The target was a transcriptional repressor from Pseudomonadota.

Target sequence: MSNQFYHTAEDMIRHNSGKVTAGRVGILALLLAEQQAITHREIEQRLPQTLQLDRVTLYRVLEWLAGKELIHKVSSDDRVWRYHANRDVHSHQHAHFKCTGCAQVICLDTLPAERNWPLPTGYRFQEIELTVKGLCANCC

The site was largely helical and rich in arginine, with a valine and several aromatic side chains offering surfaces for packing. An 83-residue minibinder faced it with its first two helices and their adjoining loops.

Starting binder: SRAEAILARILKIVTEDDEELAGLSPEERAQKIIDMFRFFIDRGDLYAQDVKNMMKRLERIKSEVARIVKERLQPIYDELLAQ

Structure prediction before any mutation:
């Protein structure tokens, strides 16, 4: 794993007033390096041997990172959460593409879910989730 | 076993002061713990017997969090038995 991702993860955690721990930095660095949203199991499998965490600790690190909006959870029809790092410092909810052929999930960075969605008077915005379903290039 | 390791860690979170749950009400703490159970059940790491074992351990613990967690585990256990 590149020191570039590890350094970036450390800075992101500090900028969000978070305590830097090996688990938080290591998991965020892994997710920054990944091109696809990956599952809890895939995170376990891909973490270096020097950073093996019990499953409860891993779950809690992921929930902490998601709560700080450093990563986001992507729901899927297979009922397994996938996780992807938020690389944009102006991070907003954005669209995800789910391939119905192979189940891969990617972020569509060019299709943002805007916070200024028009709502009735007196309604308060919290978040938007947008999923585009189709077939990826390999499944066409 | 993985299940035993997970239950032991969750039990510590129920019984000890936990930094990440600091400031939460007993109801909120219990819900966080229930969310963990749901997550690990959905992944196939915990099964009905593990839920039953935790409920038995929680009976011995005098705390509001333990009481609420035990109460909310009962329907999860019943759901798992119905499968």

All structures and binding changes were computed rather than measured, and reflect how a structure prediction model judged each interface. Each variant was built on the best design so far, called the parent, and its mutations were kept only if it improved on that design.

## Variant 1

R2Q/I6L/F40I changed three binder residues that lay against target R55. I6 in helix 1 and F40 in helix 2 also touched target V56. The predicted effect on binding was strongly detrimental. No reliable complex emerged, so the new contacts were unknown, though disturbed packing around target R55 and V56 was a plausible cause.

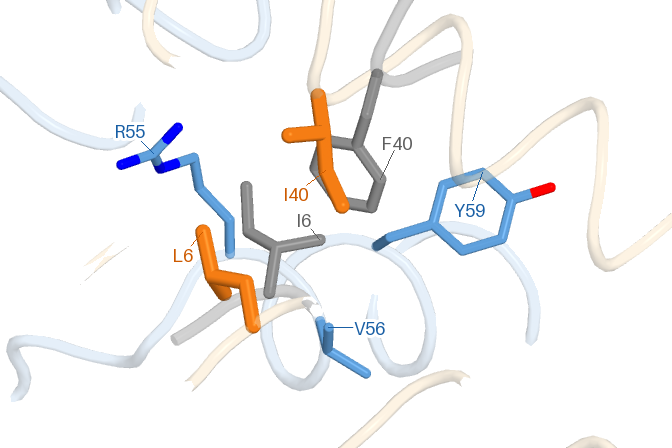
F40I and I6L near target R55, V56 and Y59, with old side chains gray, new ones orange and target residues blue. Throughout, dashed lines are the polar contacts of just the one model drawn; the discussion ignores those that don't recur across predictions.

## Variant 2

I6A/K52L shortened the isoleucine resting on target R55 and V56 and replaced a helix 3 lysine that had no consistent target contact. Relative to the parent, the pair greatly weakened the predicted association. The binder could not be placed with confidence. Alanine may have left a gap at the interface, but K52L could also have affected the binder's fold.

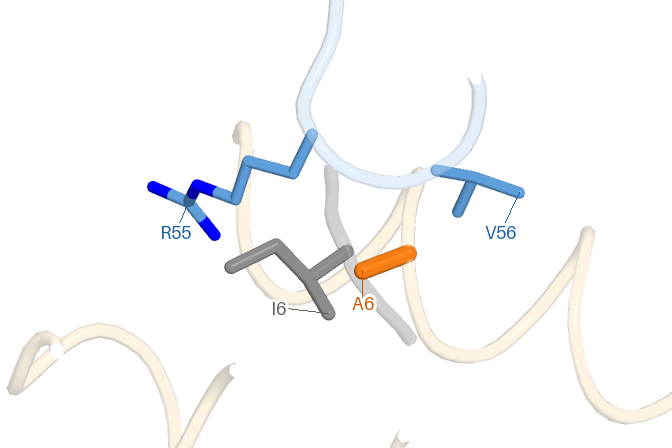
I6A beside target R55 and V56.

## Variant 3

F40V/R43H/D45E altered helix 2 and the following loop. F40 had covered target R55 and V56, R43 had touched target H40 and R41, and D45 had formed a salt bridge with target R55. This variant vs. the parent: weaker predicted binding.

E45 kept the salt bridge and H43 hydrogen-bonded to target H40 and E44, but neither V40 nor binder I6 reached target V56. The lost hydrophobic packing probably outweighed the polar gains.

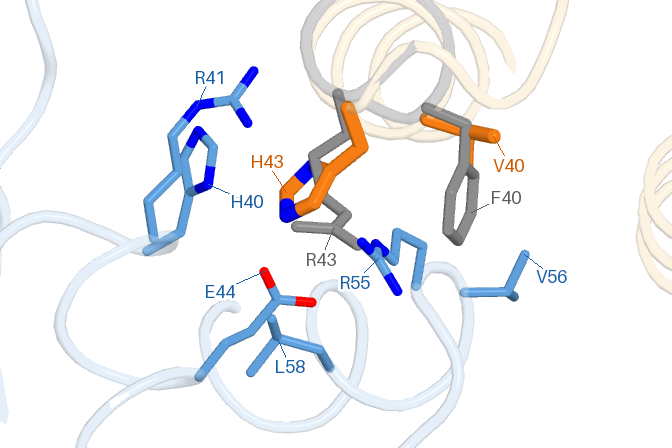
R43H and F40V near target H40, E44, R55 and V56, with the old binder overlaid on the new pose.

## Variant 4

R2L/I6W/D45T replaced three neighbors of target R55, including its salt-bridge partner D45. Introducing these mutations was predicted to lower binding sharply. No dependable binding mode was found. Threonine removed a complementary charge and tryptophan may have been too bulky, but their effects could not be separated.

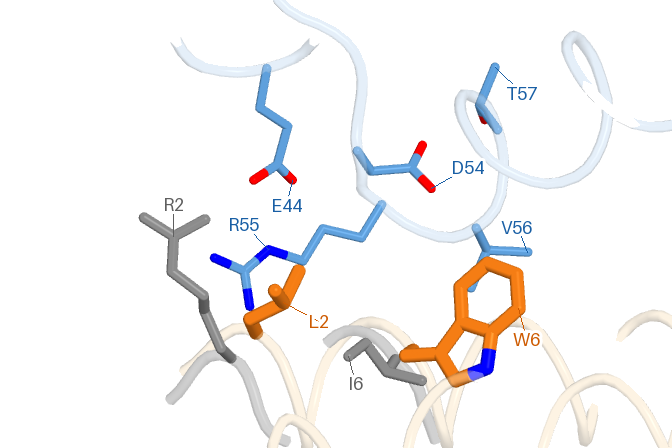
R2L and I6W overlaid on the parent's pose, near target D54, R55 and V56.

## Variant 5

I13D/E20D changed a helix 1 isoleucine that leaned on target R60 and a loop glutamate that bridged target R24 and R60. The computed effect on binding was favorable, and this variant became the parent.

D13 formed a salt bridge with target R60, D20 kept only the bridge to target R24, and binder M36 gained contact with target V56. Giving each arginine a separate carboxylate may have helped, although neither mutation was tested alone.

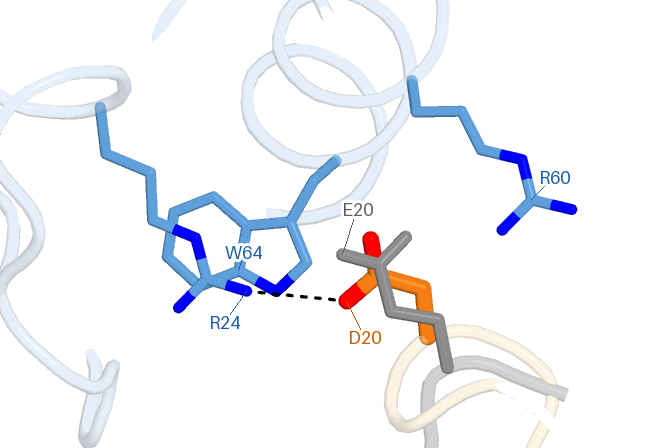
E20D with target R24, R60 and W64.

## Variant 6

M36W/F39L changed two helix 2 residues resting on target Y59. M36 also touched target V56, and F39 touched target H40. Relative to the parent, the modelled association was much weaker. The model settled on no clear arrangement. Rigid tryptophan may have crowded a space suited to flexible methionine, while leucine gave up an aromatic face.

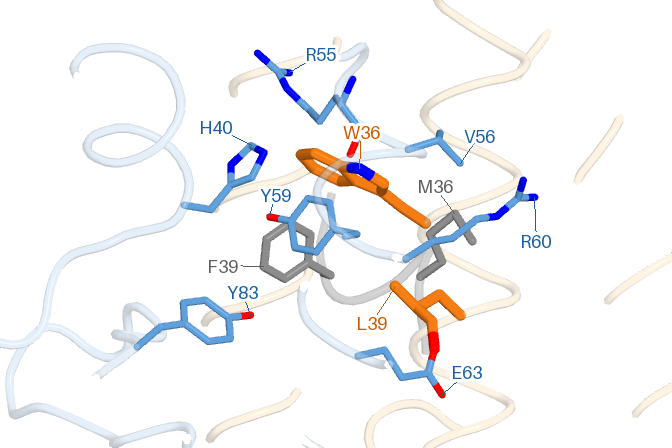
M36W and F39L among target H40, V56, Y59 and R60.

## Variant 7

D18I/F40D replaced a loop aspartate paired with target R60 and the phenylalanine lying against target R55, V56 and Y59. This pair vs. the parent: far weaker in the prediction. No trustworthy complex was available to inspect. Losing a salt bridge and placing a carboxylate on a nonpolar patch could both have been costly.

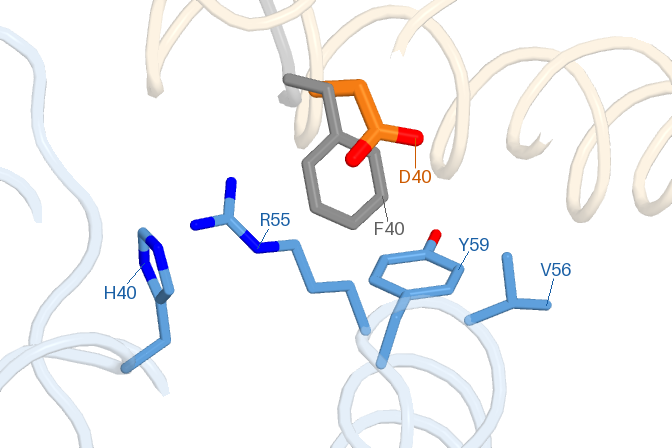
F40D near target H40, R55, V56 and Y59.

## Variant 8

R9P/F39Y affected both interface helices. R9 had bridged to target D54, touched target V56 and hydrogen-bonded to target T57, while F39 had contacted target H40 and Y59. Introducing the pair was expected to lower binding substantially.

Y39 added a hydrogen bond to target H40 and contact with target W81. However, P9 lost target D54 and T57, and although it made a backbone hydrogen bond to target R60, binder D18 lost its bridge there. Proline, which can also distort a helix, seemed the likelier culprit.

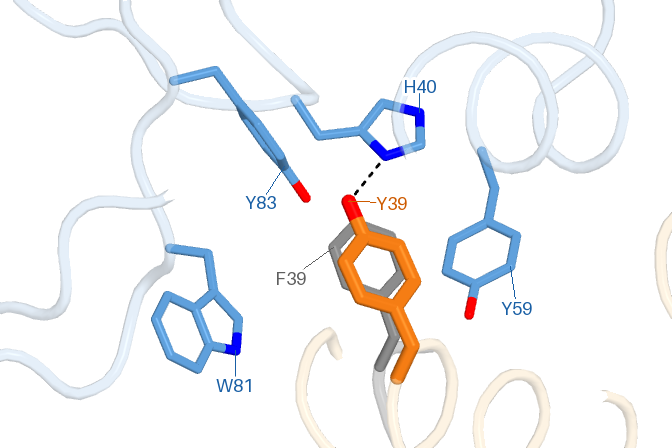
F39Y with target H40, Y59, W81 and Y83.

## Variant 9

R2F/R43Q replaced two arginines close to target R55. R43 also contacted target R41, hydrogen-bonded to target H40 and formed a salt bridge with target E44. The predicted effect on binding was favorable, and both mutations were carried forward.

F2 still lay against target R55, and Q43 kept a hydrogen bond to target H40. Binder D45 gained a salt bridge with target R41, and binder F39 reached target W81. Less charge repulsion probably more than repaid the lost bridge to target E44.

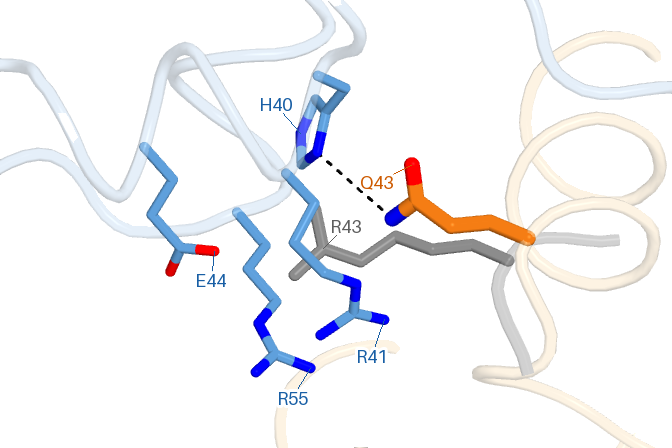
R43Q among target H40, R41, E44 and R55.

## Variant 10

D18K/F39K/F40L changed an acidic partner of target R60 and the two phenylalanines that together covered target H40, R55, V56, Y59 and W81. Relative to the parent, these mutations severely weakened the computed association. The binder's placement was uncertain. Two new lysines facing an arginine-rich site, along with the loss of both rings, offered a likely explanation.

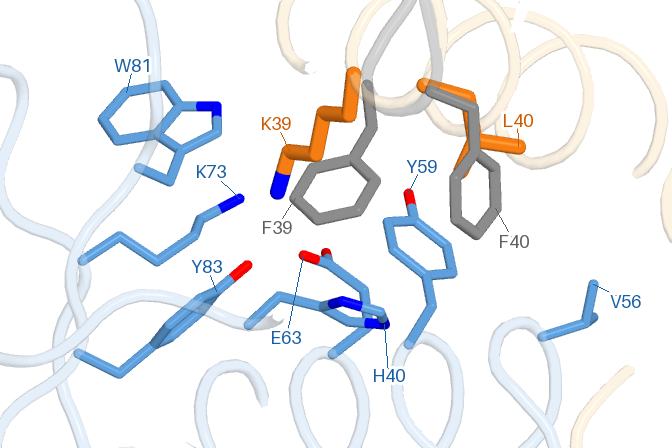
F39K and F40L overlaid on the parent's pose, near target H40, V56, Y59 and W81.

## Variant 11

M36V/F40Y altered two residues touching target V56 and Y59, with F40 also reaching target H40 and R55. This variant vs. the parent: much weaker modelled binding.

V36 retained its partners. Y40 hydrogen-bonded to the backbone of target R55 but left target V56 and Y59, and the salt bridges to target R24 and R79 disappeared. Accommodating the hydroxyl may have shifted the interface, though the shorter valine could have contributed.

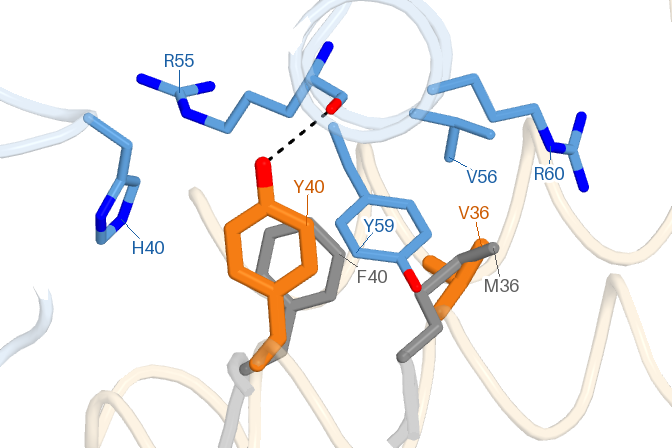
F40Y and M36V near target H40, R55, V56 and Y59.

## Variant 12

D13I/D20E/D42N restored the starting residues at positions 13 and 20 and neutralized a helix 2 aspartate. The three aspartates had paired with target R60, R24 and R79, respectively. Introducing these mutations was predicted to raise binding, and the variant became the parent.

I13 and E20 both lay against target R60, E20 formed a salt bridge with it, and binder I6 regained target V56. N42 only grazed target R79 and V80. The contacts did not clearly explain why undoing an earlier gain now fared better. D42N or the R2F/R43Q background may have mattered.

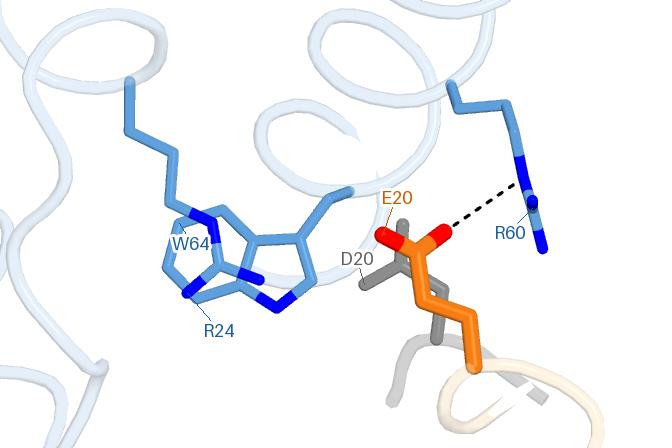
D20E with target R24, R60 and W64.

## Variant 13

I6V/N42H trimmed the isoleucine on target R55 and V56 and enlarged the asparagine near target R79 and V80. The modelled effect on binding was detrimental. H42 contacted target R79 and hydrogen-bonded to its backbone, but V6 lost target R55 and scarcely reached target V56. Isoleucine's extra carbon was apparently worth more than the new peripheral bond.

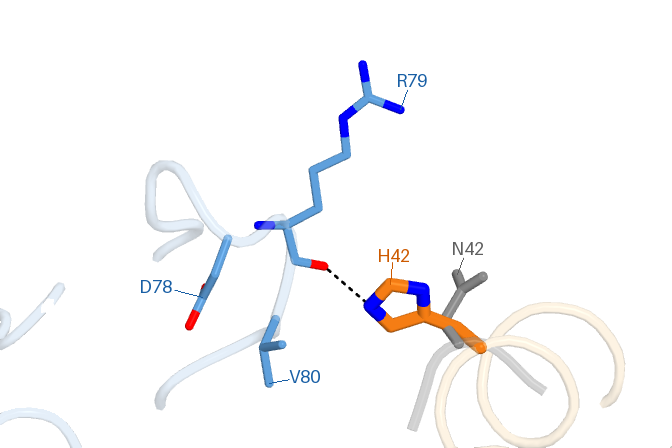
N42H beside target D78, R79 and V80.

## Variant 14

I13L/D45K changed the isoleucine on target R60 and the aspartate bridging target R41 and R55. Relative to the parent, the pair markedly weakened the predicted association. L13 still touched target R60, whereas K45 lost both bridges and brought a positive charge next to target R55. That reversal probably dominated, despite a new bridge from binder E19 to target K19.

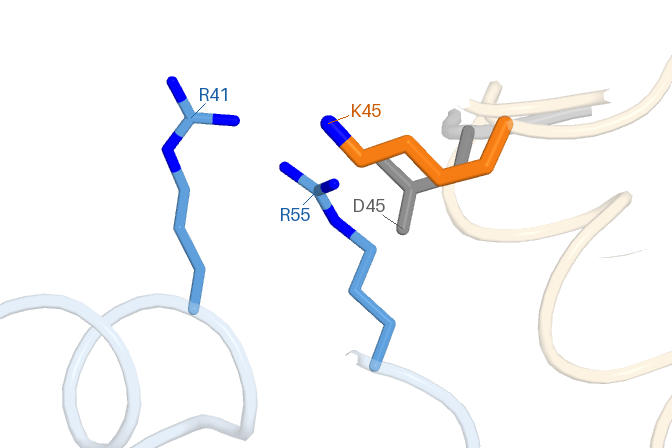
D45K with target R41 and R55.

## Variant 15

F39L/D45Y replaced the ring touching target H40, Y59 and W81 and the aspartate paired with target R41 and R55. This pair vs. the parent: weaker computed binding.

L39 lost target H40. Y45 lay against both arginines and hydrogen-bonded to target H40 and the backbone of target R41. These contacts may have partly offset the missing salt bridges, which would fit a milder loss than in the D45K variant.

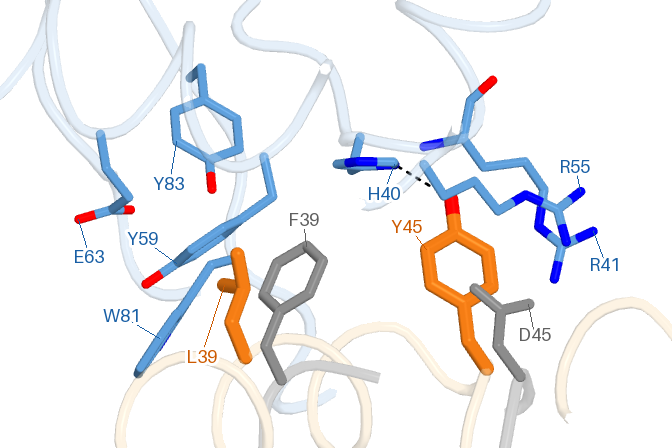
D45Y and F39L among target H40, R41, R55, Y59 and W81.

## Variant 16

L21K/D35S changed two peripheral residues: L21 in a loop brushed target R60, and D35 in helix 2 brushed target Y59. Introducing them was expected to lower binding. K21 found no lasting partner, S35 remained marginal, and binder D17 gained a bridge to target R60. These contacts did not account for the decline.

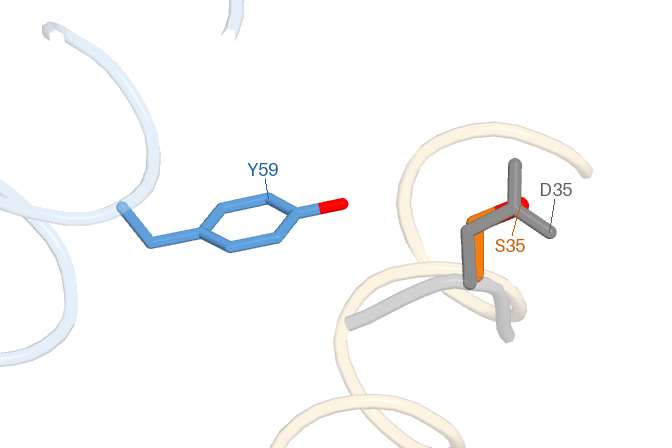
D35S beside target Y59.

## Variant 17

D18L/M36R/F39M replaced the aspartate paired with target R60, the methionine on target Y59 and R60, and the ring on target H40, Y59 and W81. The predicted effect on binding was highly detrimental. No convincing complex formed in the model. Removing an acid and adding an arginine near target R60 probably created repulsion, on top of the lost aromatic packing.

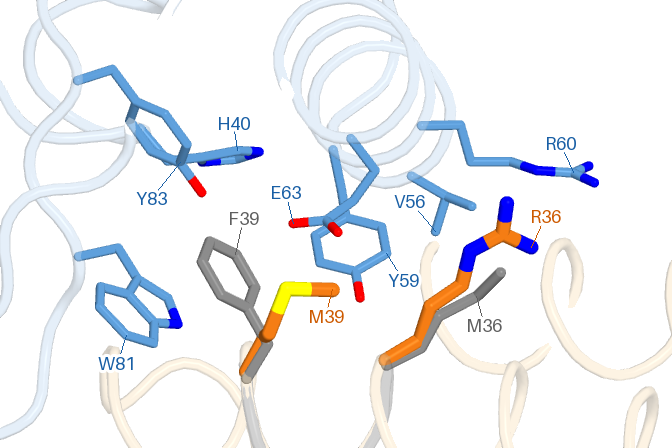
F39M and M36R overlaid on the parent's pose, near target H40, Y59, R60 and W81.

## Final design

Variant 12 was the best overall, with a confidently modelled interface and far better predicted binding than the start. Its net mutations were R2F/D42N/R43Q.

Final binder: SFAEAILARILKIVTEDDEELAGLSPEERAQKIIDMFRFFINQGDLYAQDVKNMMKRLERIKSEVARIVKERLQPIYDELLAQ

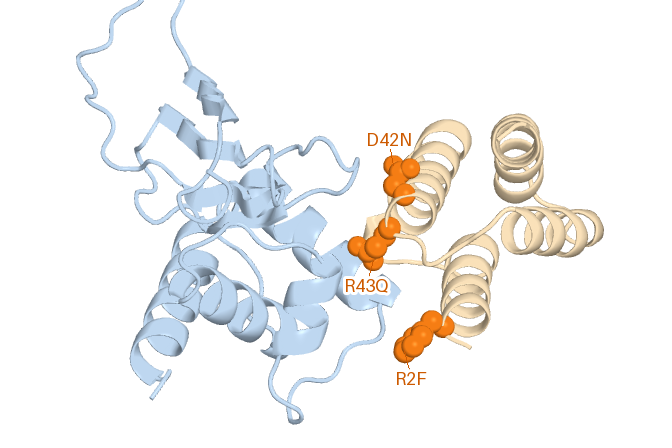
The final complex, with the target pale blue, the binder pale orange and side chains that differ from the start as orange spheres.

The predictions favored a hydrophobic center flanked by acids. Binder I6, M36, F39 and F40 covered target V56, Y59, W81 and the neighboring arginine side chains. Every variant that altered one of these four fared worse, although always alongside other mutations. Around them, binder D45 paired with target R41 and R55, and binder D18 and E20 paired with target R60. Binder R9 was a positive charge with a suitable partner, target D54.

The predictions also favored neutral residues at binder positions 2 and 43: phenylalanine to lie against target R55, and glutamine to hydrogen-bond with target H40. Positions 13 and 20 were more flexible, with I13 plus E20 and D13 plus D20 each appearing in an improved variant, and position 42 did not need its charge. They disfavored designs that added positive charge near the target's arginines, removed the acids at 18 or 45, put proline in helix 1, or made the central hydrophobic side chains smaller, bulkier or more polar.